Engineer: The target is the ferrous iron transporter FeoA-like domain-containing protein: MDLTSLQKGQQAKVKGIKEGCPYEIKQRLLDLGFVHGAAIRIQNISPLGDPIAYEIHRTLICLRKEDALYVGIEIKEGNKDDK

The starting antibody Fv is: VH: EVQLVESGGGLVQPGGSLRLSCAASGFPFEDFPMNWVRQAPGKGLEWVGEIRSKANSYTTHYAESVKGRFTISRDDSKNSLYLQMNSLKTEDTAVYYCARIVRGGPGIAPIELENIPWGQGTTVTVSS VL: DIVMTQTPLSLSVTPGQPASISCKSSQSLLSSDGRAFVNWVLQKPGQSPQRLIYELSNRFSGVPDRFSGSGSGTDFTLKISRVEAEDVGVYYCMQVTSWPTFGQGTKLEIK

Structure prediction before any mutation:
Amino acid sequence: MDLTSLQKGQQAKVKGIKEGCPYEIKQRLLDLGFVHGAAIRIQNISPLGDPIAYEIHRTLICLRKEDALYVGIEIKEGNKDDK
Amino acid sequence: EVQLVESGGGLVQPGGSLRLSCAASGFPFEDFPMNWVRQAPGKGLEWVGEIRSKANSYTTHYAESVKGRFTISRDDSKNSLYLQMNSLKTEDTAVYYCARIVRGGPGIAPIELENIPWGQGTTVTVSS
Amino acid sequence: DIVMTQTPLSLSVTPGQPASISCKSSQSLLSSDGRAFVNWVLQKPGQSPQRLIYELSNRFSGVPDRFSGSGSGTDFTLKISRVEAEDVGVYYCMQVTSWPTFGQGTKLEIK
């Protein structure tokens, strides 16, 4: 699952940067805080549906779909007190 | 509140050593690269070096003027950035600032909601 | 290293009048996607540097809209549409296309 699958109102955690991401793009995404375990959500969607502004670490980063495809995520399930 | 606070400056003789510290608060320091910038008296700003986050293996890069003499390190558990300065020269006399500097790259349009201000600086004087 | 050259190095302006600061890079800063990674920083008297503009023309939060940045290739401009007393200080251009380098600074004073 990648970041383009995230919908407004959902929370997710970054799993990592997918294989096949160009080295410079990967390094930049990591420098911007797209690190394993980082909480991420959609802040805003442009009128054209692309780019999307994501909130990560209280920072807004706009990504186009072609870059967001490289960000692996896991949709955050509801918190529960399992036994 | 978001804050960067430098300390450890002082008077030192040429050839001496000094360690500067920068205490960060109010943002997730551990996830971002950090930089040192200096300003000699009556002069402009000069980038000193960068240390990247753990995600990028804490790699460091230095301006040629300080390479081999200065070492940048960080302790993410203390939200602290350090500058170890060895073999100091009179031209190293400056106010030293820590700062977050985001370098450019293709394909990404960063919008920074959080304006992390530069610290107030700490003064290093290298004089005999 | 990319050299950033500012002109003028000093500027004296009557309040309410416009100001323009030029910055020229030793090589093109234009990326393959048409973007230029030039920032502008202000250092007010007795203060640490503060950020004004990122990525050529984008104002940081809290920066008045009388500040605007523009340019392309090797030529970059910061404009202040109406200078106010609080705008006094030294303005630096800065490239972040590679390892950061700064212009020499432009001191803005009020006549």
């Amino acid at each position: 699952m990648d970041l383009t699958s995230l919908q407004k109102g959902q929370q997710a955690k970054v799993k990592g940067i997918k294989e096949g991401c160009p080295y410079e793009i990967k390094q930049r995404l990591l420098d911007l805080g797209f690190v394993h375990g980082a909480a991420i959500r959609i802040q805003n969607i442009s009128p054209l549906g692309d780019p999307i502004a994501y909130e990560i670490h209280r920072t807004l980063i706009c990504l186009r779909k072609e870059d967001a495809l490289y960000v692996g995520i896991e949709i955050k399930e509801g918190n529960k007190d399992d036994k | 509140e978001v804050q960067l606070v430098e300390s450890g400056g002082g008077l030192v003789q040429p050839g001496g050593s000094l360690r500067l510290s920068c205490a960060a608060s109010g943002f997730p320091f551990e996830d971002f690269p950090m930089n040192w910038v200096r300003q000699a008296p009556g002069k402009g700003l000069e980038w000193v070096g960068e240390i990247r986050s753990k995600a990028n293996s804490y790699t460091t890069h230095y301006a040629e003027s300080v390479k081999g003499r200065f070492t940048i390190s960080r302790d993410d558990s203390k939200n602290s950035l350090y500058l170890q300065m060895n073999s100091l020269k009179t031209e190293d006399t400056a106010v030293y600032y820590c700062a977050r500097i985001v370098r450019g790259g293709p394909g990404i349009a960063p919008i920074e909601l959080e304006n992390i201000p530069w610290g107030q600086g700490t003064t290093v004087t290298v004089s005999s | 290293d990319i050299v950033m050259t500012q002109t003028p190095l000093s500027l004296s302006v009557t309040p309410g009048q416009p100001a323009s600061i030029s910055c020229k890079s030793s090589q093109s800063l234009l990326s393959s996607d048409g973007r230029a990674f030039v920032n502008w920083v202000l250092q007010k008297p007795g203060q640490s540097p503060q950020r004004l503009i990122y990525e050529l023309s984008n104002r940081f939060s809290g920066v008045p809209d009388r500040f605007s940045g523009s340019g392309s290739g090797t030529d970059f401009t910061l404009k202040i549409s109406r200078v106010e007393a609080e705008d006094v200080g030294v303005y630096y251009c800065m490239q972040v296309t590679s390892w950061p380098t700064f212009g020499q600074g432009t001191k803005l004073e009020i006549k």

Analyst: All structures and binding changes here come from a model's predictions for each variant, not from measurements.

Engineer: Numbering each chain sequentially, what do heavy-chain F32N in CDR-H1 and I108A in CDR-H3 do together?

Analyst: They are predicted to impair binding. Originally, Phe32 rests against target His57, and Ile108 against target Arg28, Leu29, Leu32 and Leu63. Losing hydrophobic bulk may be the cause, but the variant cannot be placed reliably, so its contacts are unknown.

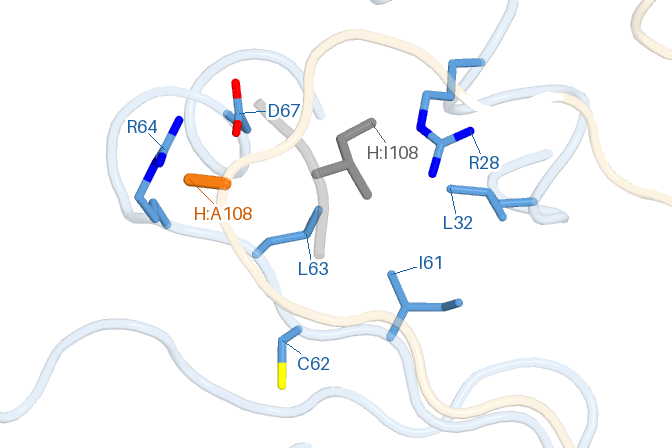
Heavy-chain I108A, overlaid on the earlier pose near target Arg28, Leu32 and Leu63, with the old side chain gray, the new one orange and target residues blue. Throughout, dashed lines are the polar contacts of just the one model drawn; some don't hold up in repeat predictions, and the text doesn't count them.

Engineer: What about heavy-chain P110V in CDR-H3?

Analyst: Computed binding goes up sharply, and this becomes the working design. Proline only grazes target Arg28 and Ile61, whereas valine settles against Leu32 and Ile61. It probably fits this nonpolar patch better and lets the loop adjust. Heavy-chain Arg100 gains a hydrogen bond to the target Asp31 backbone, and heavy-chain Arg103 a salt bridge to its side chain, although some CDR-H1 and CDR-H2 contacts disappear.

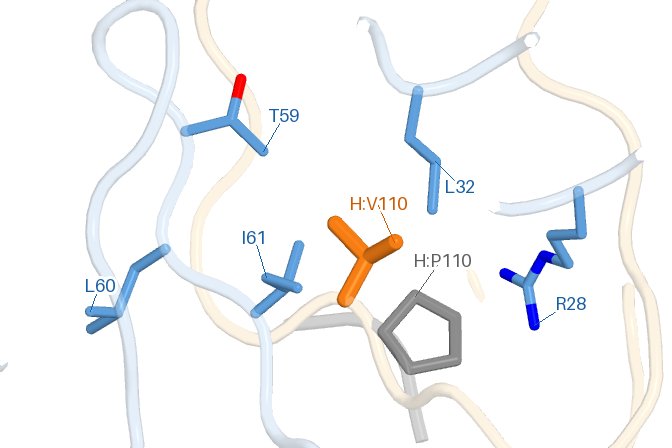
Heavy-chain P110V beside target Arg28, Leu32 and Ile61.

Engineer: And heavy-chain N56L in CDR-H2 with L113Q in CDR-H3?

Analyst: The ranking hardly moves, so neither is kept. Leu56 replaces hydrogen bonds to target Gln27 and Asp31 with packing against Asp31, perhaps an even trade. Position 113 only brushes target Thr59 either way.

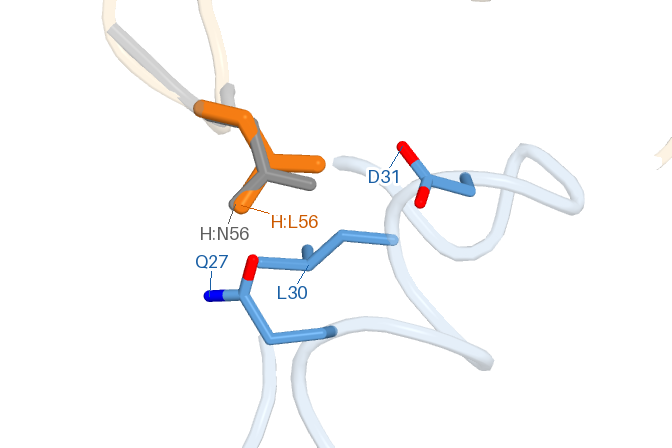
Heavy-chain N56L with target Gln27, Leu30 and Asp31.

Engineer: How do heavy-chain R103W and L113Y, both in CDR-H3, fare?

Analyst: That design ranks far lower. Trp103 keeps the backbone hydrogen bond to target Arg28 but cannot form the salt bridge with Asp31. Tyr113 now lies against target Thr59, while hydrogen bonds to target Gln27 and Asp31 vanish elsewhere. The lost charge is a plausible cause, though neither mutation is isolated.

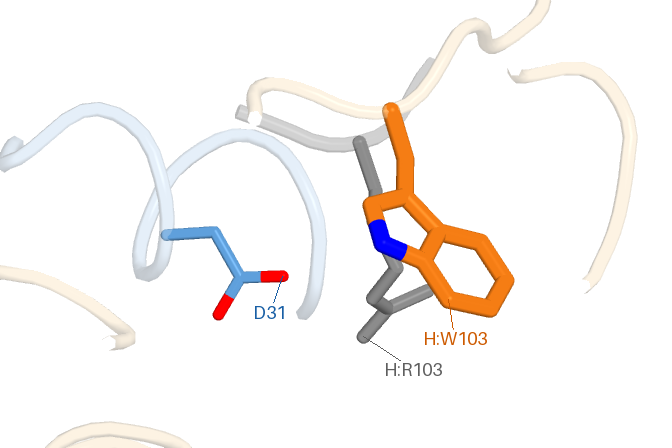
Heavy-chain R103W near target Asp31.

Engineer: What happens with heavy-chain G105Y in the same loop?

Analyst: Computed binding stays about level, and glycine remains. Its backbone hydrogen bond to target Arg28 gives way to a tyrosine that contacts Arg28, Asp31 and Leu32 and hydrogen-bonds to Asp31. However, heavy-chain Pro106 leaves target Glu24 and Ile25, which may cancel the gain.

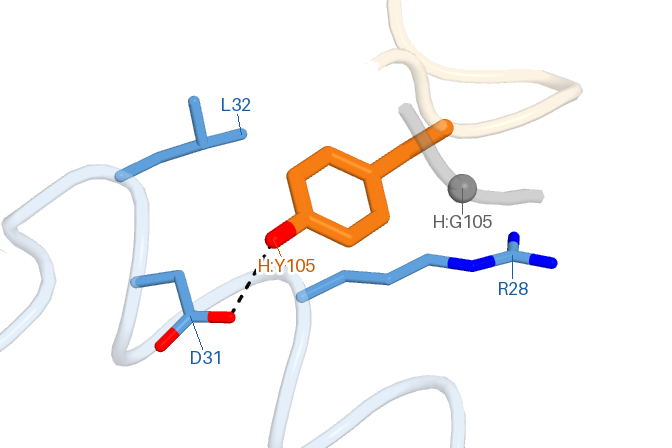
Heavy-chain G105Y beside target Arg28, Asp31 and Leu32.

Engineer: Suppose CDR-H3 takes heavy-chain R103Y and I111K?

Analyst: The calculation disfavors the pair, and the pose shifts. Tyr103 contacts target Arg28 but lacks the Asp31 salt bridge. Lys111 preserves the backbone pairing with target Leu60 while losing isoleucine's packing against Leu60 and Cys62. Either loss could matter.

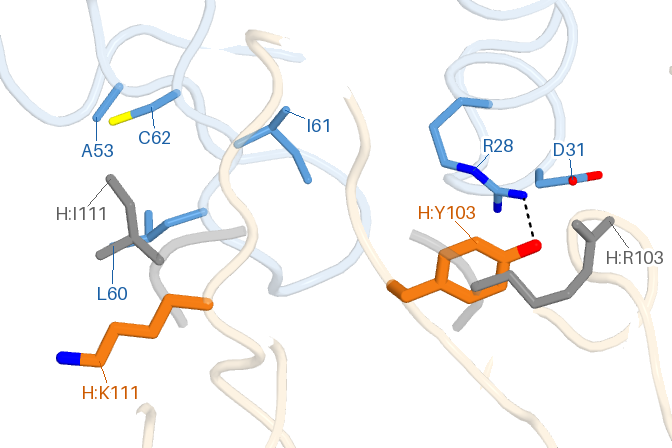
Heavy-chain I111K and R103Y with target Arg28, Asp31, Leu60 and Cys62.

Engineer: And the neighboring heavy-chain mutation E112N?

Analyst: It ranks about the same and is not carried forward. Both residues lie against target Leu60 and share a backbone hydrogen bond with it, so the negative charge appears dispensable.

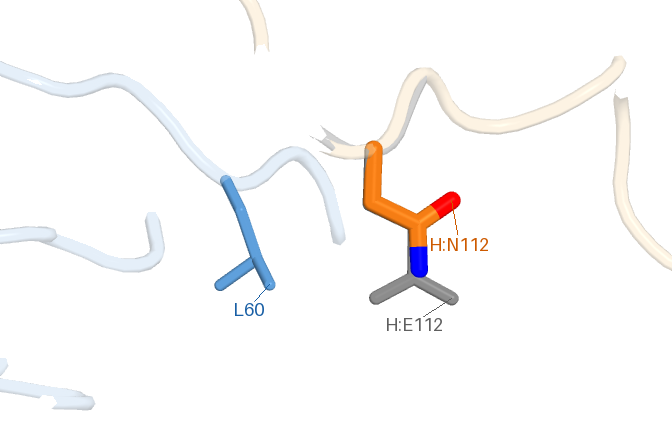
Heavy-chain E112N next to target Leu60.

Engineer: What of heavy-chain D31S in CDR-H1 with E114R in CDR-H3?

Analyst: Together they are predicted to improve binding, and both join the working design. Ser31 only skims target Val35 and His57, where aspartate packs, and heavy-chain Phe32 gains contact with target Leu32. Arg114 still touches target Arg58, replacing a salt bridge with nearby like charges, but adds a backbone hydrogen bond to target Thr59. The new contacts may outweigh the repulsion, though neither mutation can be credited alone.

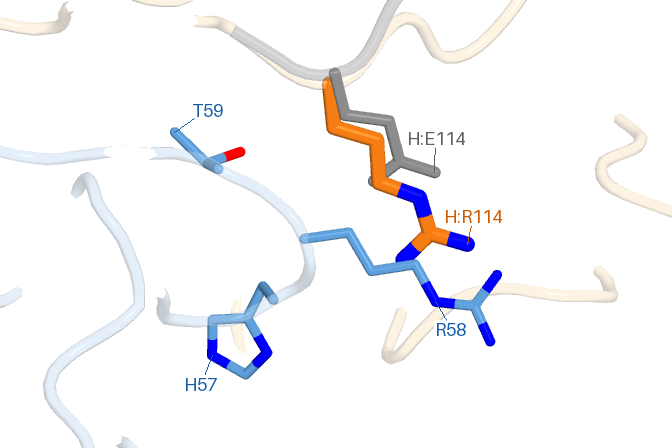
Heavy-chain E114R near target His57, Arg58 and Thr59.

Engineer: Does heavy-chain P33S in CDR-H1 change anything?

Analyst: Predicted binding is essentially unchanged, so proline stays. Serine loses most of proline's contact with target Asp31, and a few contacts fade elsewhere, apparently at little cost.

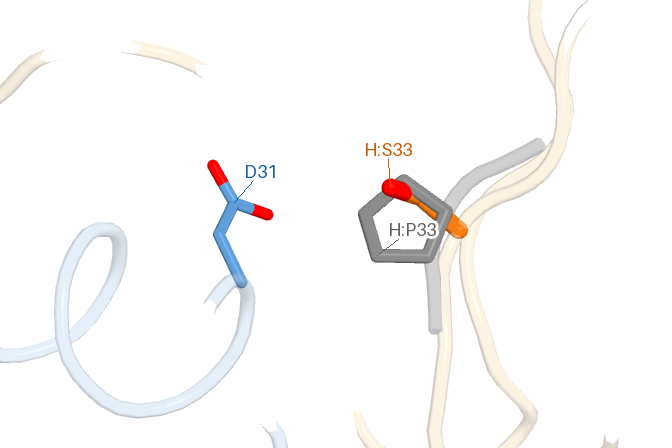
Heavy-chain P33S beside target Asp31.

Engineer: How about heavy-chain R100T with G105L in CDR-H3?

Analyst: Computed binding goes down steeply. The shorter Thr100 loses the hydrogen bond to the target Asp31 backbone, and heavy-chain Arg103 loses its salt bridge too. Leu105 packs against target Glu24, Ile25 and Arg28, where glycine contributes little. I suspect the lost hold on Asp31, but leucine could also disturb the loop.

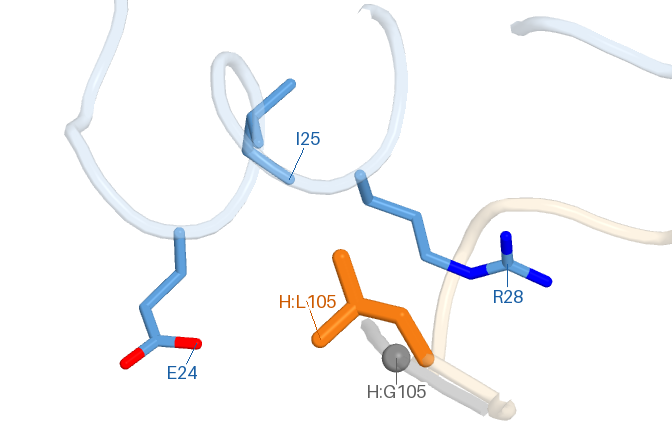
Heavy-chain G105L with target Glu24, Ile25 and Arg28.

Engineer: And heavy-chain F32Y with R114Q?

Analyst: This design ranks lower. Tyr32 adds a hydrogen bond to the target His57 backbone but gives up contact with Leu32. Gln114 stays against target Arg58 without the like charge, yet loses the backbone bond to Thr59. Those losses seem to outweigh the gains.

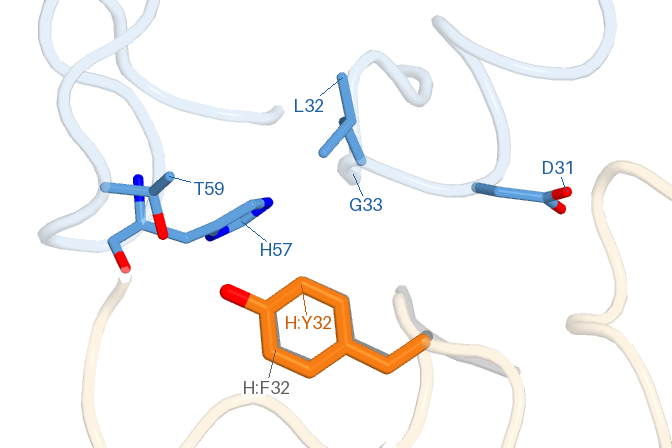
Heavy-chain F32Y near target Leu32, Gly33 and His57.

Engineer: What does heavy-chain V110S do?

Analyst: It is predicted to impair binding. Valine's packing against target Ile61 is replaced by a backbone hydrogen bond with Cys62. Neighboring contacts rearrange, and heavy-chain Ile108 leaves target Leu29 and Leu63. Valine probably seats the loop better than polar serine or rigid proline.

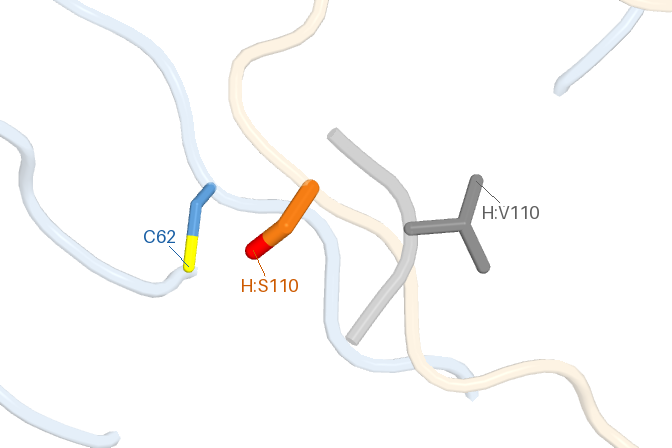
Heavy-chain V110S beside target Cys62, with the earlier binder overlaid on the new pose.

Engineer: And heavy-chain G104K in CDR-H3?

Analyst: The calculation disfavors it. Both residues scarcely reach target Arg28, but adjacent heavy-chain Arg103 loses its salt bridge with target Asp31. Glycine's flexibility may help position that arginine.

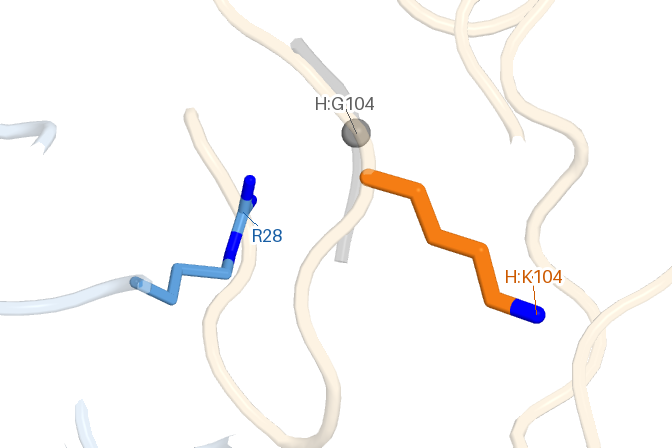
Heavy-chain G104K near target Arg28.

Engineer: What about heavy-chain A109R, further along that loop?

Analyst: It ranks higher and becomes the working design. Alanine and arginine make the same backbone hydrogen bond with target Cys62, so the contacts do not explain the gain.

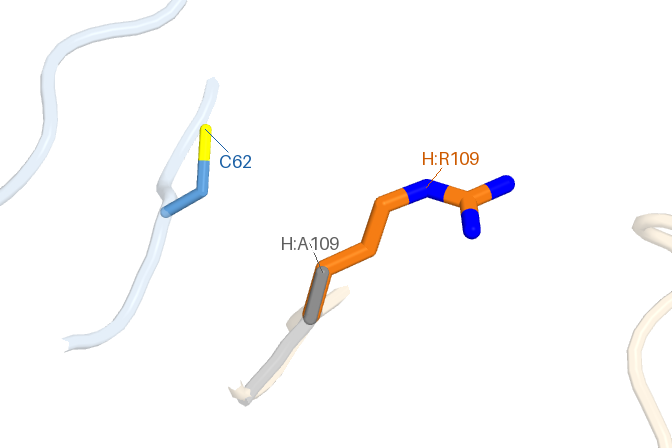
Heavy-chain A109R next to target Cys62.

Engineer: How does heavy-chain I108D compare?

Analyst: It is strongly disfavored by the calculation. Aspartate forms a salt bridge with target Arg28 and still touches Leu32, but loses Leu29, Ile61 and Leu63. Heavy-chain Arg103 also loses its salt bridge. A charge probably suits this largely hydrophobic site poorly, even with a partner nearby.

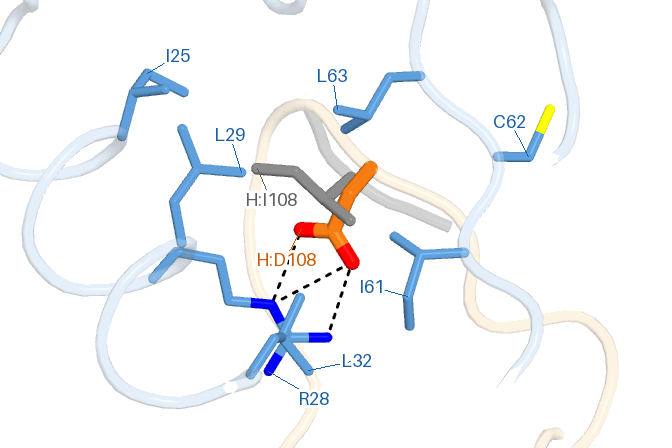
Heavy-chain I108D among target Arg28, Leu29, Leu32, Ile61 and Leu63.

Engineer: And heavy-chain G105Y combined with R114E?

Analyst: Computed binding goes down. Tyr105 again contacts target Arg28, Asp31 and Leu32, while Glu114 restores the salt bridge with target Arg58 but loses the backbone bond to Thr59. Since G105Y alone is neutral in an earlier design, R114E is the likelier cause, though the backgrounds differ.

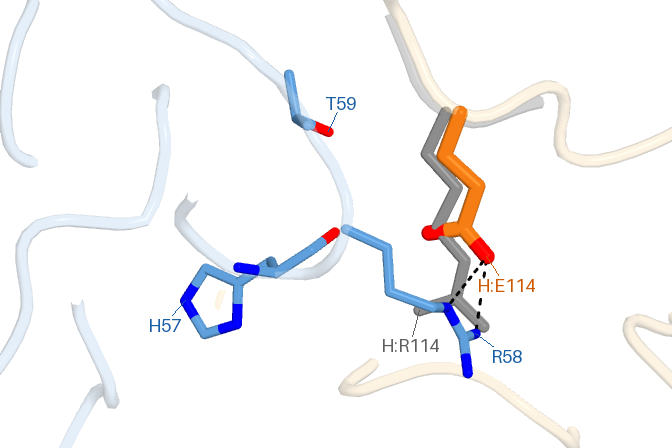
Heavy-chain R114E with target His57, Arg58 and Thr59.

Engineer: Which design ranks highest overall?

Analyst: The one carrying heavy-chain D31S, A109R, P110V and E114R. It ranks far above the start, with a confidently predicted interface: VH: EVQLVESGGGLVQPGGSLRLSCAASGFPFESFPMNWVRQAPGKGLEWVGEIRSKANSYTTHYAESVKGRFTISRDDSKNSLYLQMNSLKTEDTAVYYCARIVRGGPGIRVIELRNIPWGQGTTVTVSS VL: DIVMTQTPLSLSVTPGQPASISCKSSQSLLSSDGRAFVNWVLQKPGQSPQRLIYELSNRFSGVPDRFSGSGSGTDFTLKISRVEAEDVGVYYCMQVTSWPTFGQGTKLEIK

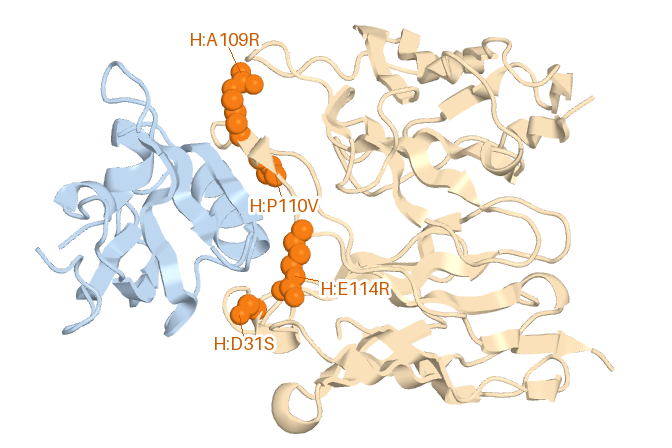
The whole final complex, with the target pale blue, the binder pale orange and side chains that differ from the start as orange spheres.

Engineer: So what does this target want from a binder?

Analyst: The predictions favor a CDR-H3 that covers the nonpolar patch between the target's helix and strand. Heavy-chain Ile108 and Val110 supply branched hydrophobic side chains for target Leu29, Leu32, Ile61 and Leu63. The backbone at heavy-chain positions 109, 111 and 112 pairs with target Leu60 and Cys62, with Ile111 adding packing. Arginine is preferred at 109 and, less certainly, at 114.

Around that core, they favor heavy-chain Arg52, Arg100 and Arg103 holding target Asp31, with glycine at heavy-chain 104. Aromatic heavy-chain Phe32 meets target His57, and light-chain Glu55 pairs with target Arg28. They disfavor aspartate at heavy-chain 108, serine or proline at 110, and designs that break the arginine contacts with target Asp31, even when a new salt bridge or extra packing appears in exchange.